A minibinder against a Gordonia CoA-binding protein

The starting design was a 66-residue minibinder that laid two helices against a CoA-binding protein from Gordonia and threaded its C-terminal strand between two strands of that target.

Target sequence: MLEHRAGPFLYENGSSRTLVGASANPAKPSNGVPALMKSLGWRIIPVNPTAETIVGEAVYPALADVPEQVDFVDVFRPSADCPQIAREAVAAGAKALWLQLGITSPEARAIAEEAGLLYVEDRCLKIEQQRTGITPKR

Starting binder: DEEEDEEDRRIERGYIRAIDAMEEDDEESYERRPRLVFEFMAELEERRRRNRRRRRGRRFVIVFIV

The predicted pose of the binder on its target:
């Protein structure tokens, strides 16, 4: 089955069904940002409804499926999804919610801040990591 | 163990207060908020790292919703 998506990914038969989209492509922010954070020693867990592996980590279908206490939620989803994601982050006990560059939500901000979460929007975590140089210690 | 969780919450509240004090409409607040969040991440991870023997497997966990 040939899907009309990212044109350069078209390939015949069998192997043409490799991952299509941002999460497997290291040049895309939704892959490159987690990859950088993992390489610097941060503990990373990807959540995506359909992918199986991202940056060499097992992917869970939903935030509620993550088997560890979640501290920080970073979002690469459209702004319209963010209020619901904020509710899920609060329910998971997260301490912070970060919406990536170009993603803003007054409603998500209100939800997160009312629940006591630290909140950032419209910023790239990779850029800020590189600017601050703050990494986990070994 | 209960004492370590309370210390985490104290650290969290301190960073929340610092960010609340910056809820202004100026450009420096835009630049400082991400840095304070990174300082929070590092402080919590460092503290948990020092105490990891008592809390095996507990890391500062970043979830990316993609």
């Amino acid at each position: 089955m040939l899907e009309h998506r990212a044109g350069p990914f078209l390939y015949e038969n069998g192997s043409s069904r490799t991952l299509v989209g941002a999460s497997a492509n290291p040049a895309k922010p939704s892959n490159g940002v987690p990859a950088l954070m993992k390489s610097l020693g941060w503990r990373i867990i990807p959540v995506n409804p359909t992918a199986e592996t991202i940056v060499g980590e097992a992917v869970y279908p939903a935030l509620a499926d993550v088997p560890e206490q979640v501290d920080f939620v970073d979002v690469f989803r459209p702004s319209a999804d963010c209020p619901q994601i904020a509710r899920e982050a609060v329910a998971a006990g997260a301490k912070a919610l970060w919406l990536q560059l170009g993603i803003t939500s007054p409603e998500a901000r209100a939800i997160a801040e009312e629940a006591g979460l630290l909140y950032v929007e419209d910023r790239c975590l990779k850029i800020e990591q590189q600017r601050t140089g703050i990494t986990p210690k070994r | 163990d209960e004492e370590e969780d309370e210390e985490d919450r104290r650290i969290e509240r301190g960073y929340i207060r610092a960010i609340d004090a910056m809820e202004e409409d100026d450009e420096e607040s835009y630049e400082r908020r991400p840095r304070l969040v990174f300082e929070f991440m590092a402080e919590l991870e460092e503290r948990r790292r020092r105490n990891r023997r008592r809390r095996r497997g507990r890391r500062f966990v970043i979830v990316f919703i993609v």

Binder residues 61 to 66 made backbone hydrogen bonds alternately to target segments Asp71 to Phe76 and Arg43 to Val47. The first helix rested on target Lys95 and Leu118, and the second crossed target Trp98, Phe72 and Trp42. All structures and binding effects described here came from computation rather than experiment. Each variant carried substitutions in the binder and was compared with the incumbent, the best design up to that point.

Arg48 to His, Arg49 to His, Ile62 to Phe and Val63 to Phe were together predicted to weaken binding greatly. Position 48 lost its salt bridge to target Asp71. Both strand positions lost their backbone pairing and changed neighbours, suggesting that the strand had slipped out of register.

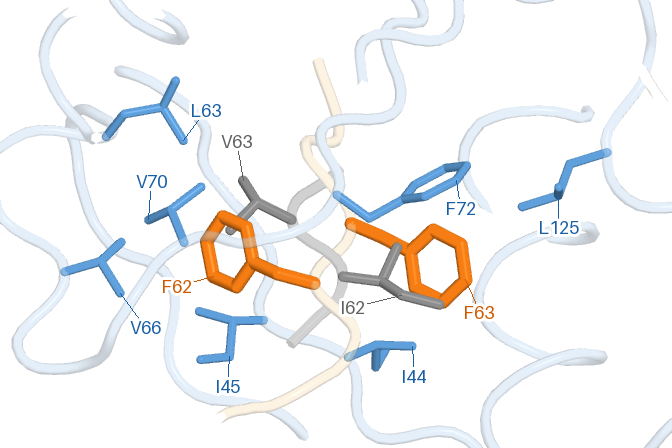
Val63 to Phe and Ile62 to Phe, with old side chains gray, new ones orange, and target residues including Ile44, Ile45 and Val70 blue. Only one of the repeated predictions is pictured each time, with dashes for its possible hydrogen bonds; the text counts only contacts that most of the models share.

A variant with Tyr30 to Phe and Ile62 to Gly underperformed badly in silico. Phe30 lacked the hydroxyl to bond with the backbone of target Asp122. Gly62 stayed paired but no longer covered target Trp42 and Phe72, probably the costlier loss.

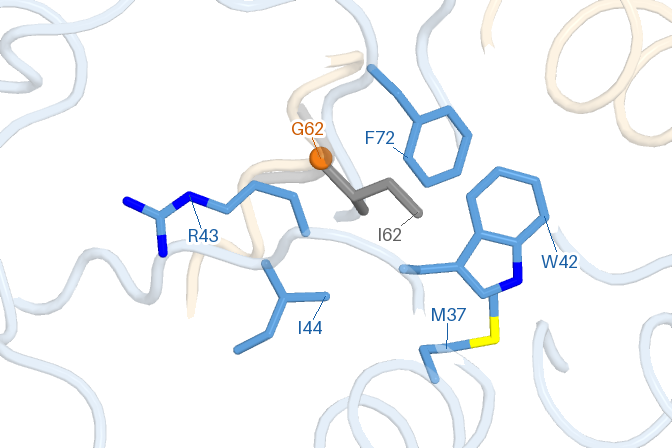
Ile62 to Gly beside target Trp42 and Phe72.

For Leu44 to Ile with Arg59 to Pro, the predicted effect was positive, and this variant became the incumbent. Neither residue at 44 steadily touched the target. Pro59 stayed against target Arg43 but gave up a hydrogen bond to target Gly41, while binder Arg58 gained a salt bridge to target Asp71. Proline may have steadied the loop, though its effect was not isolated.

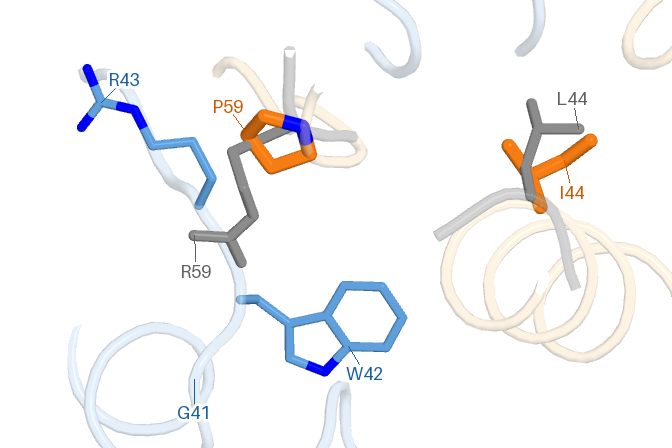
Arg59 to Pro and Leu44 to Ile, with target Gly41, Trp42 and Arg43.

With Phe60 to Asn and Val61 to His, the design was predicted to bind far more weakly. Phe60 had lain against target Trp42 and Phe72, and Val61 against target Ile45. The variant could not be placed reliably, perhaps because polar groups had replaced the hydrophobic entry to the strand.

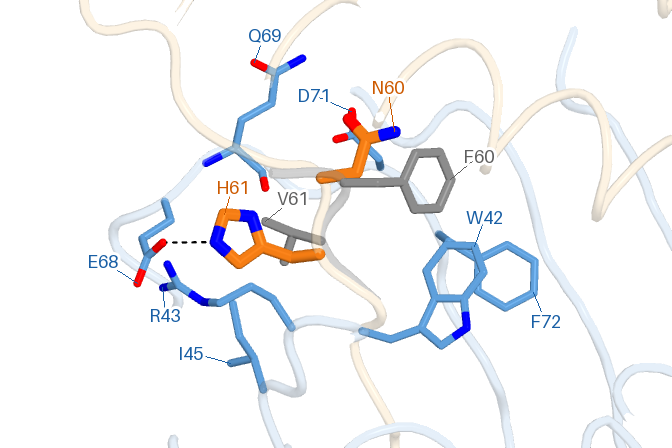
Val61 to His and Phe60 to Asn, with target Trp42, Ile45 and Phe72.

Asp8 to Ser with Ile62 to Val underperformed in silico. Ser8 let go of target Lys95, and the shorter Val62 touched target Ile44 and Phe72 but no longer Trp42. Either loss could have mattered.

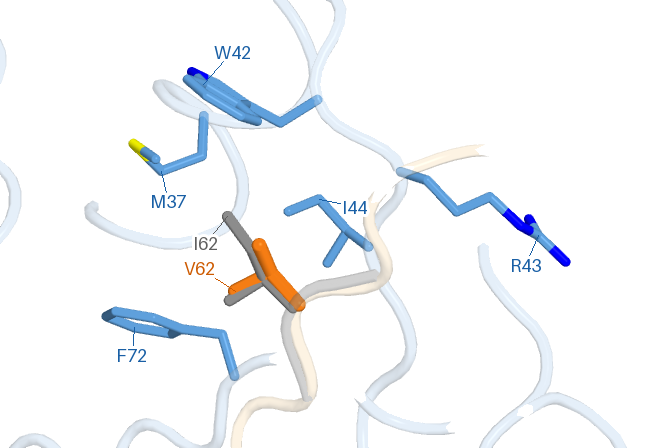
Ile62 to Val near target Trp42, Ile44 and Phe72.

Glu12 to His was predicted to strengthen binding and was carried forward. Histidine preserved the packing against target Lys95 and Leu118 and added hydrogen bonds to the target backbone at Lys95 and Gly116. Its ring apparently suited a spot where exposed backbone bordered nonpolar surface.

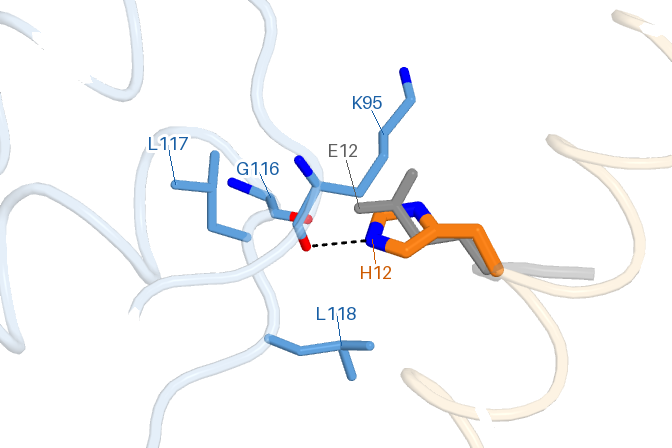
Glu12 to His beside target Lys95, Gly116 and Leu118.

Phe38 to Tyr with Val61 to Met left predicted binding about the same, and the incumbent stood. Tyr38 added hydrogen bonds to target Trp42, Gln129 and Ile134, and Met61 reached target Arg43 and Glu68. The new bonds may only have repaid the cost of taking a hydroxyl out of water.

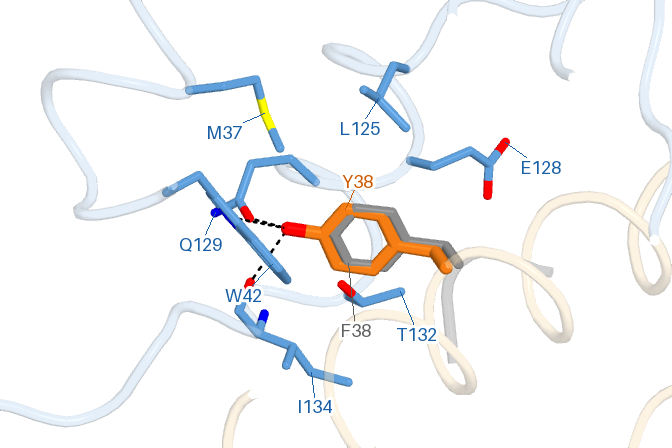
Phe38 to Tyr among target Trp42, Gln129 and Ile134.

Tyr30 to Arg was neutral in silico and was not adopted. Tyrosine had leaned on target Arg123 and bonded to it through the backbone. Arginine merely grazed it, so that contact seemed dispensable.

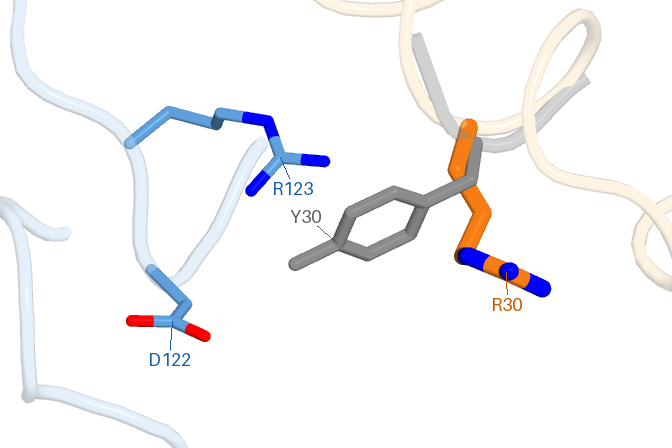
Tyr30 to Arg near target Asp122 and Arg123.

Changing Glu31 to Arg had no clear predicted effect and left the incumbent in place. Glutamate had only brushed target Arg123, and arginine found no lasting partner, consistent with a peripheral position.

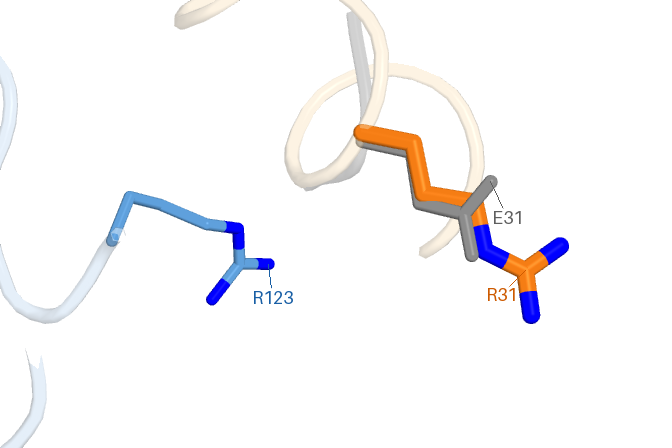
Glu31 to Arg near target Arg123.

For Val37 to Ala, Ala42 to Lys, Arg49 to Ala and Phe60 to Tyr together, the predicted effect was strongly negative. Ala37 still met target Trp98 but fell short of Leu118 and Val120, and Ala49 lost a hydrogen bond to the backbone of target Thr135. Positions 42 and 60 kept their partners, making the truncations plausible but unproven causes.

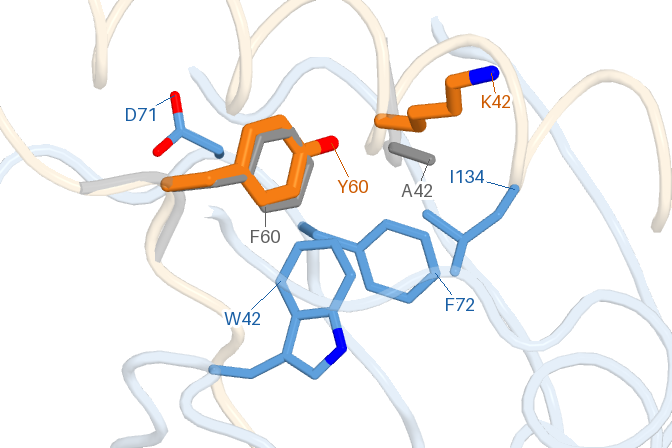
Phe60 to Tyr and Ala42 to Lys, with target Trp42, Phe72 and Ile134.

The combination of Glu31 to Phe, Arg35 to Tyr, Phe60 to Tyr and Ile62 to Glu greatly underperformed in silico. Phe31 found target Arg131, Tyr35 found target Thr132 and Ile134, and Tyr60 kept the old contacts. Glu62, however, left target Trp42 and put a carboxylate beside target Ile44 and Phe72, where burying a charge was probably expensive.

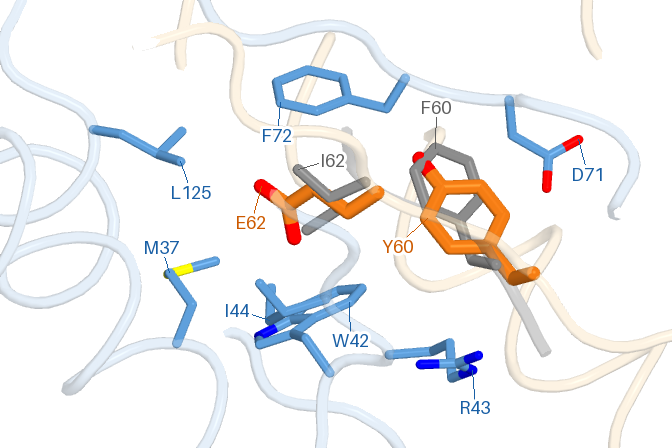
Ile62 to Glu and Phe60 to Tyr among target Trp42, Ile44 and Phe72.

Asp25 to Glu with Met41 to Arg was predicted to weaken binding sharply. Position 25 remained off the interface. Met41 had nestled against target Trp42, Phe72 and Leu125, whereas arginine held no stable contact. The binder shifted and its His12 lost its hydrogen bonds, suggesting that this nonpolar patch could not accommodate the charge.

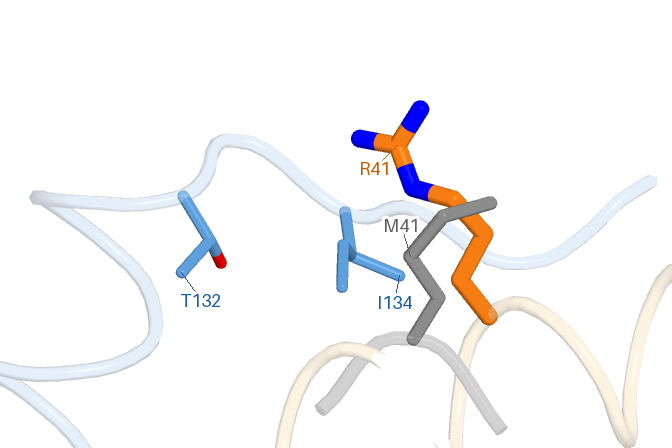
Met41 to Arg, with the old binder overlaid on the new pose and target Thr132 and Ile134 drawn.

The Arg58 to Lys variant roughly matched the incumbent in silico and was set aside. It exchanged a salt bridge with target Asp71 for a hydrogen bond to target Gln69, apparently an even trade.

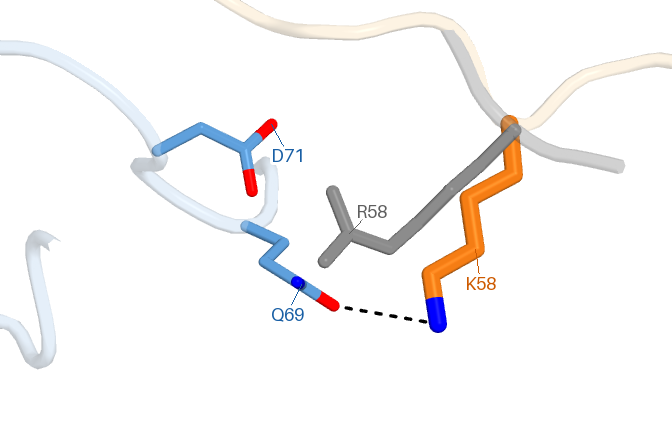
Arg58 to Lys beside target Gln69 and Asp71.

Carrying Pro34 to Ala and Phe38 to Leu, the next variant was predicted to bind more tightly and became the incumbent. Ala34 retained target Trp98 and Glu128, while Leu38 retained target Leu125 and Glu128 and added Ile134. Both shed other partners, so their contacts did not readily explain the gain. Removing proline may have favored the helix, whose Glu27 now formed a salt bridge with target Arg123.

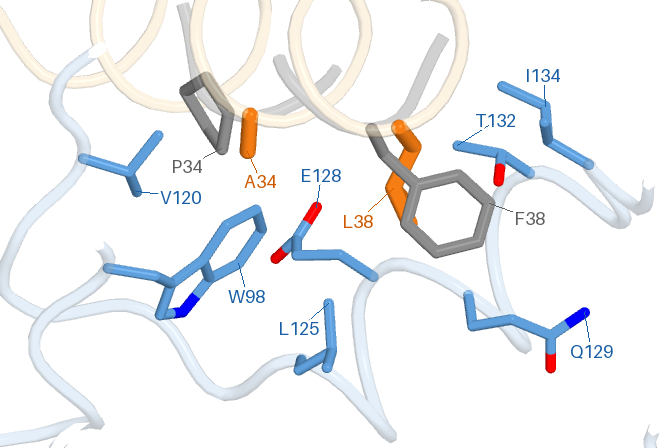
Phe38 to Leu and Pro34 to Ala, with target Trp98, Leu125, Glu128 and Ile134.

Tyr15 to Phe, Leu38 to Ser, Val61 to Arg and Val66 to Tyr had a large negative predicted effect. Phe15 stayed on target Leu118, Arg61 traded target Val70 for a salt bridge with Glu68, and Tyr66 reached target Ile54 and Phe76. Small, polar Ser38 scarcely reached the surface leucine had covered, a loss that may have outweighed those additions.

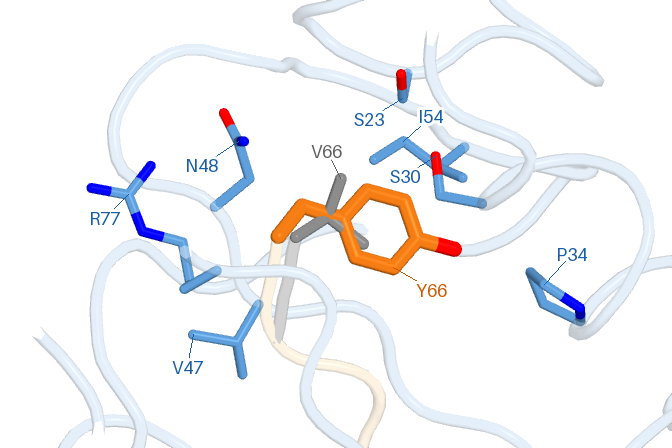
Val66 to Tyr near target Ser30, Asn48 and Ile54.

His12 to Asp, on its own, was predicted to weaken binding greatly. Aspartate formed a salt bridge with target Lys95 but lost the hydrogen bonds to the target backbone and the contact with target Leu118. As with the original glutamate, charge complementarity seemed worth less than the fit of histidine.

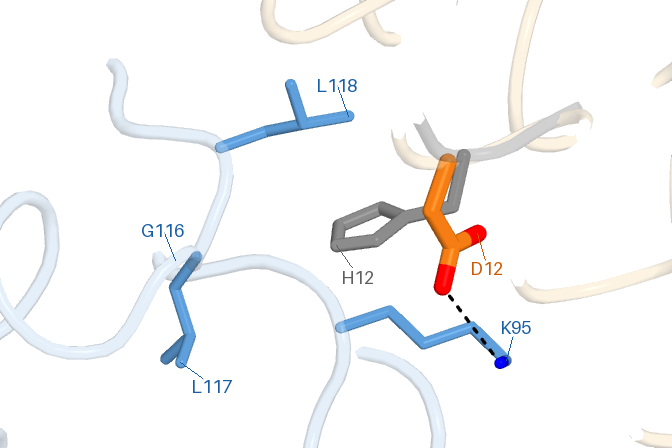
His12 to Asp beside target Lys95, Gly116 and Leu118.

A variant combining Tyr30 to Arg, Glu31 to Arg, Arg49 to Glu and Arg55 to Gly outperformed the incumbent in silico and replaced it. Position 49 moved from touching target Pro136 to a salt bridge with target Arg138. Positions 30 and 31 gave up polar bonds to target Glu121 and Arg131, and position 55 had no regular partner in either form. Since the substitutions at 30 and 31 had each been neutral earlier, the new bridge or a freer loop seemed the likelier benefit.

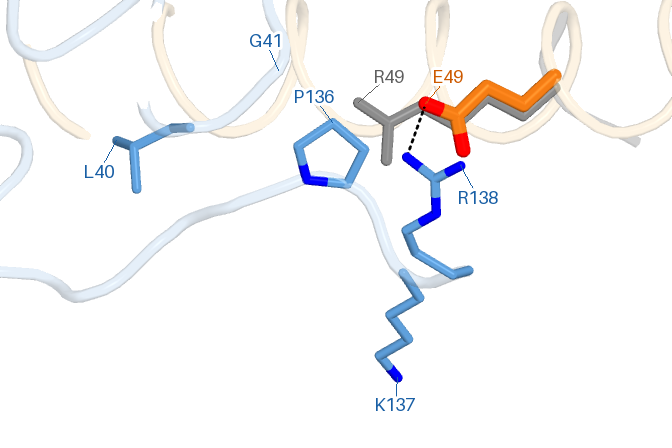
Arg49 to Glu near target Pro136, Lys137 and Arg138.

Predicted binding hardly changed with Arg31 to Asp and Phe64 to Leu, and neither was kept. Asp31 replaced a like-charge approach with salt bridges to target Arg123 and Arg131. Leu64 stayed paired but lost target Val33, Met37, Phe76 and Leu125. The effects may have cancelled, or both may have been small.

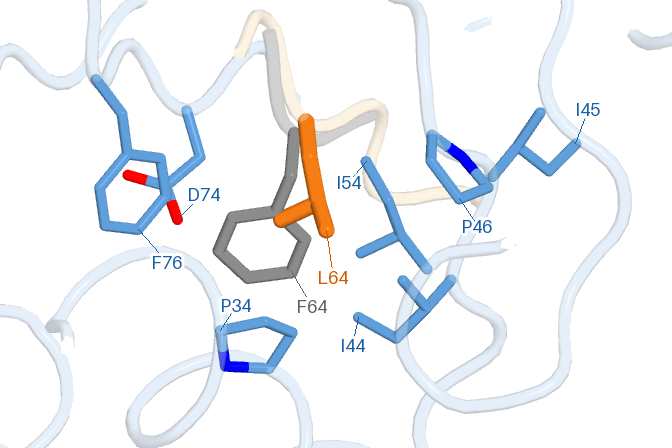
Phe64 to Leu among target Pro34, Ile44, Pro46 and Phe76.

Phe60 to Lys with Ile62 to Tyr performed on a par with the incumbent in silico and did not displace it. Lys60 lost target Phe72 but stayed on Trp42. Tyr62 kept its pairing, extended to target Pro34 and Met37, and hydrogen-bonded to target Asp74, so an aromatic ring could evidently fit there in the model.

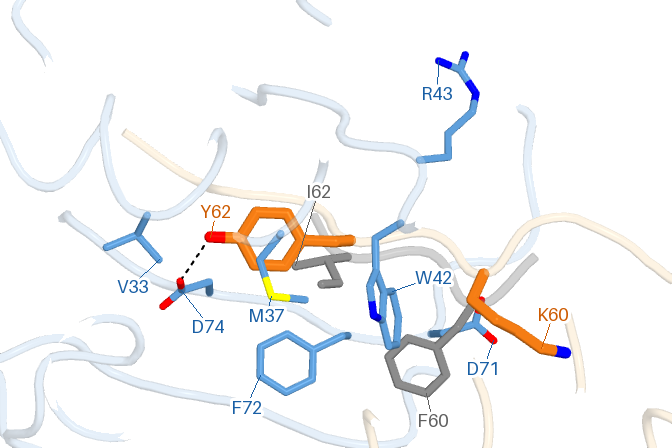
Ile62 to Tyr and Phe60 to Lys, with target Met37, Trp42, Phe72 and Asp74.

The best design overall was predicted to bind far more tightly than the start. It differed by carrying His12, Arg30, Arg31, Ala34, Leu38, Ile44, Glu49, Gly55 and Pro59.

Final binder: DEEEDEEDRRIHRGYIRAIDAMEEDDEESRRRRARLVLEFMAEIEERRERNRRRGRGRPFVIVFIV

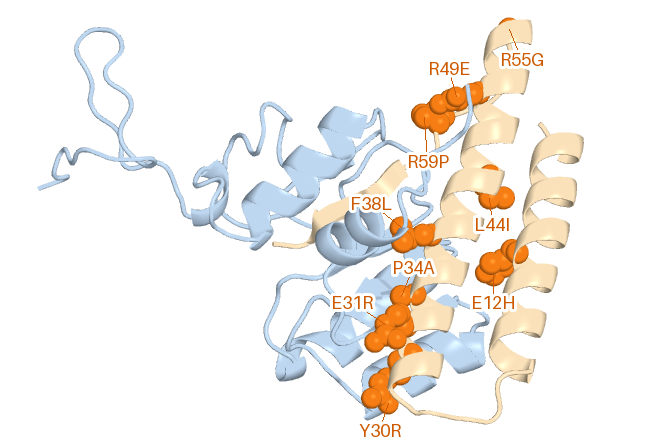
The final complex, with the target pale blue, the binder pale orange, and side chains that differ from the start as orange spheres.

Against this target, the predictions favored a hydrophobic binder strand at 61 to 66, paired along both edges and entered through Pro59 and Phe60. Position 62 did best with an uncharged side chain long enough to reach target Trp42, such as isoleucine or, alongside Lys60, tyrosine. On the helices, they favored histidine at 12 to bond with the target backbone, and largely nonpolar side chains at 37, 38 and 41 to cover the surface around target Trp98, Ile134 and Phe72. Ala34 and Glu49 belonged to favorable combinations, while positions 30, 31 and 58 tolerated change. The predictions disfavored an acid at 12, and combinations that disturbed the strand pairing, placed charge at 41 or 62, made both 60 and 61 polar, or cut 37, 38 or 62 down to a very small residue. New surface salt bridges did not reliably make up for lost packing.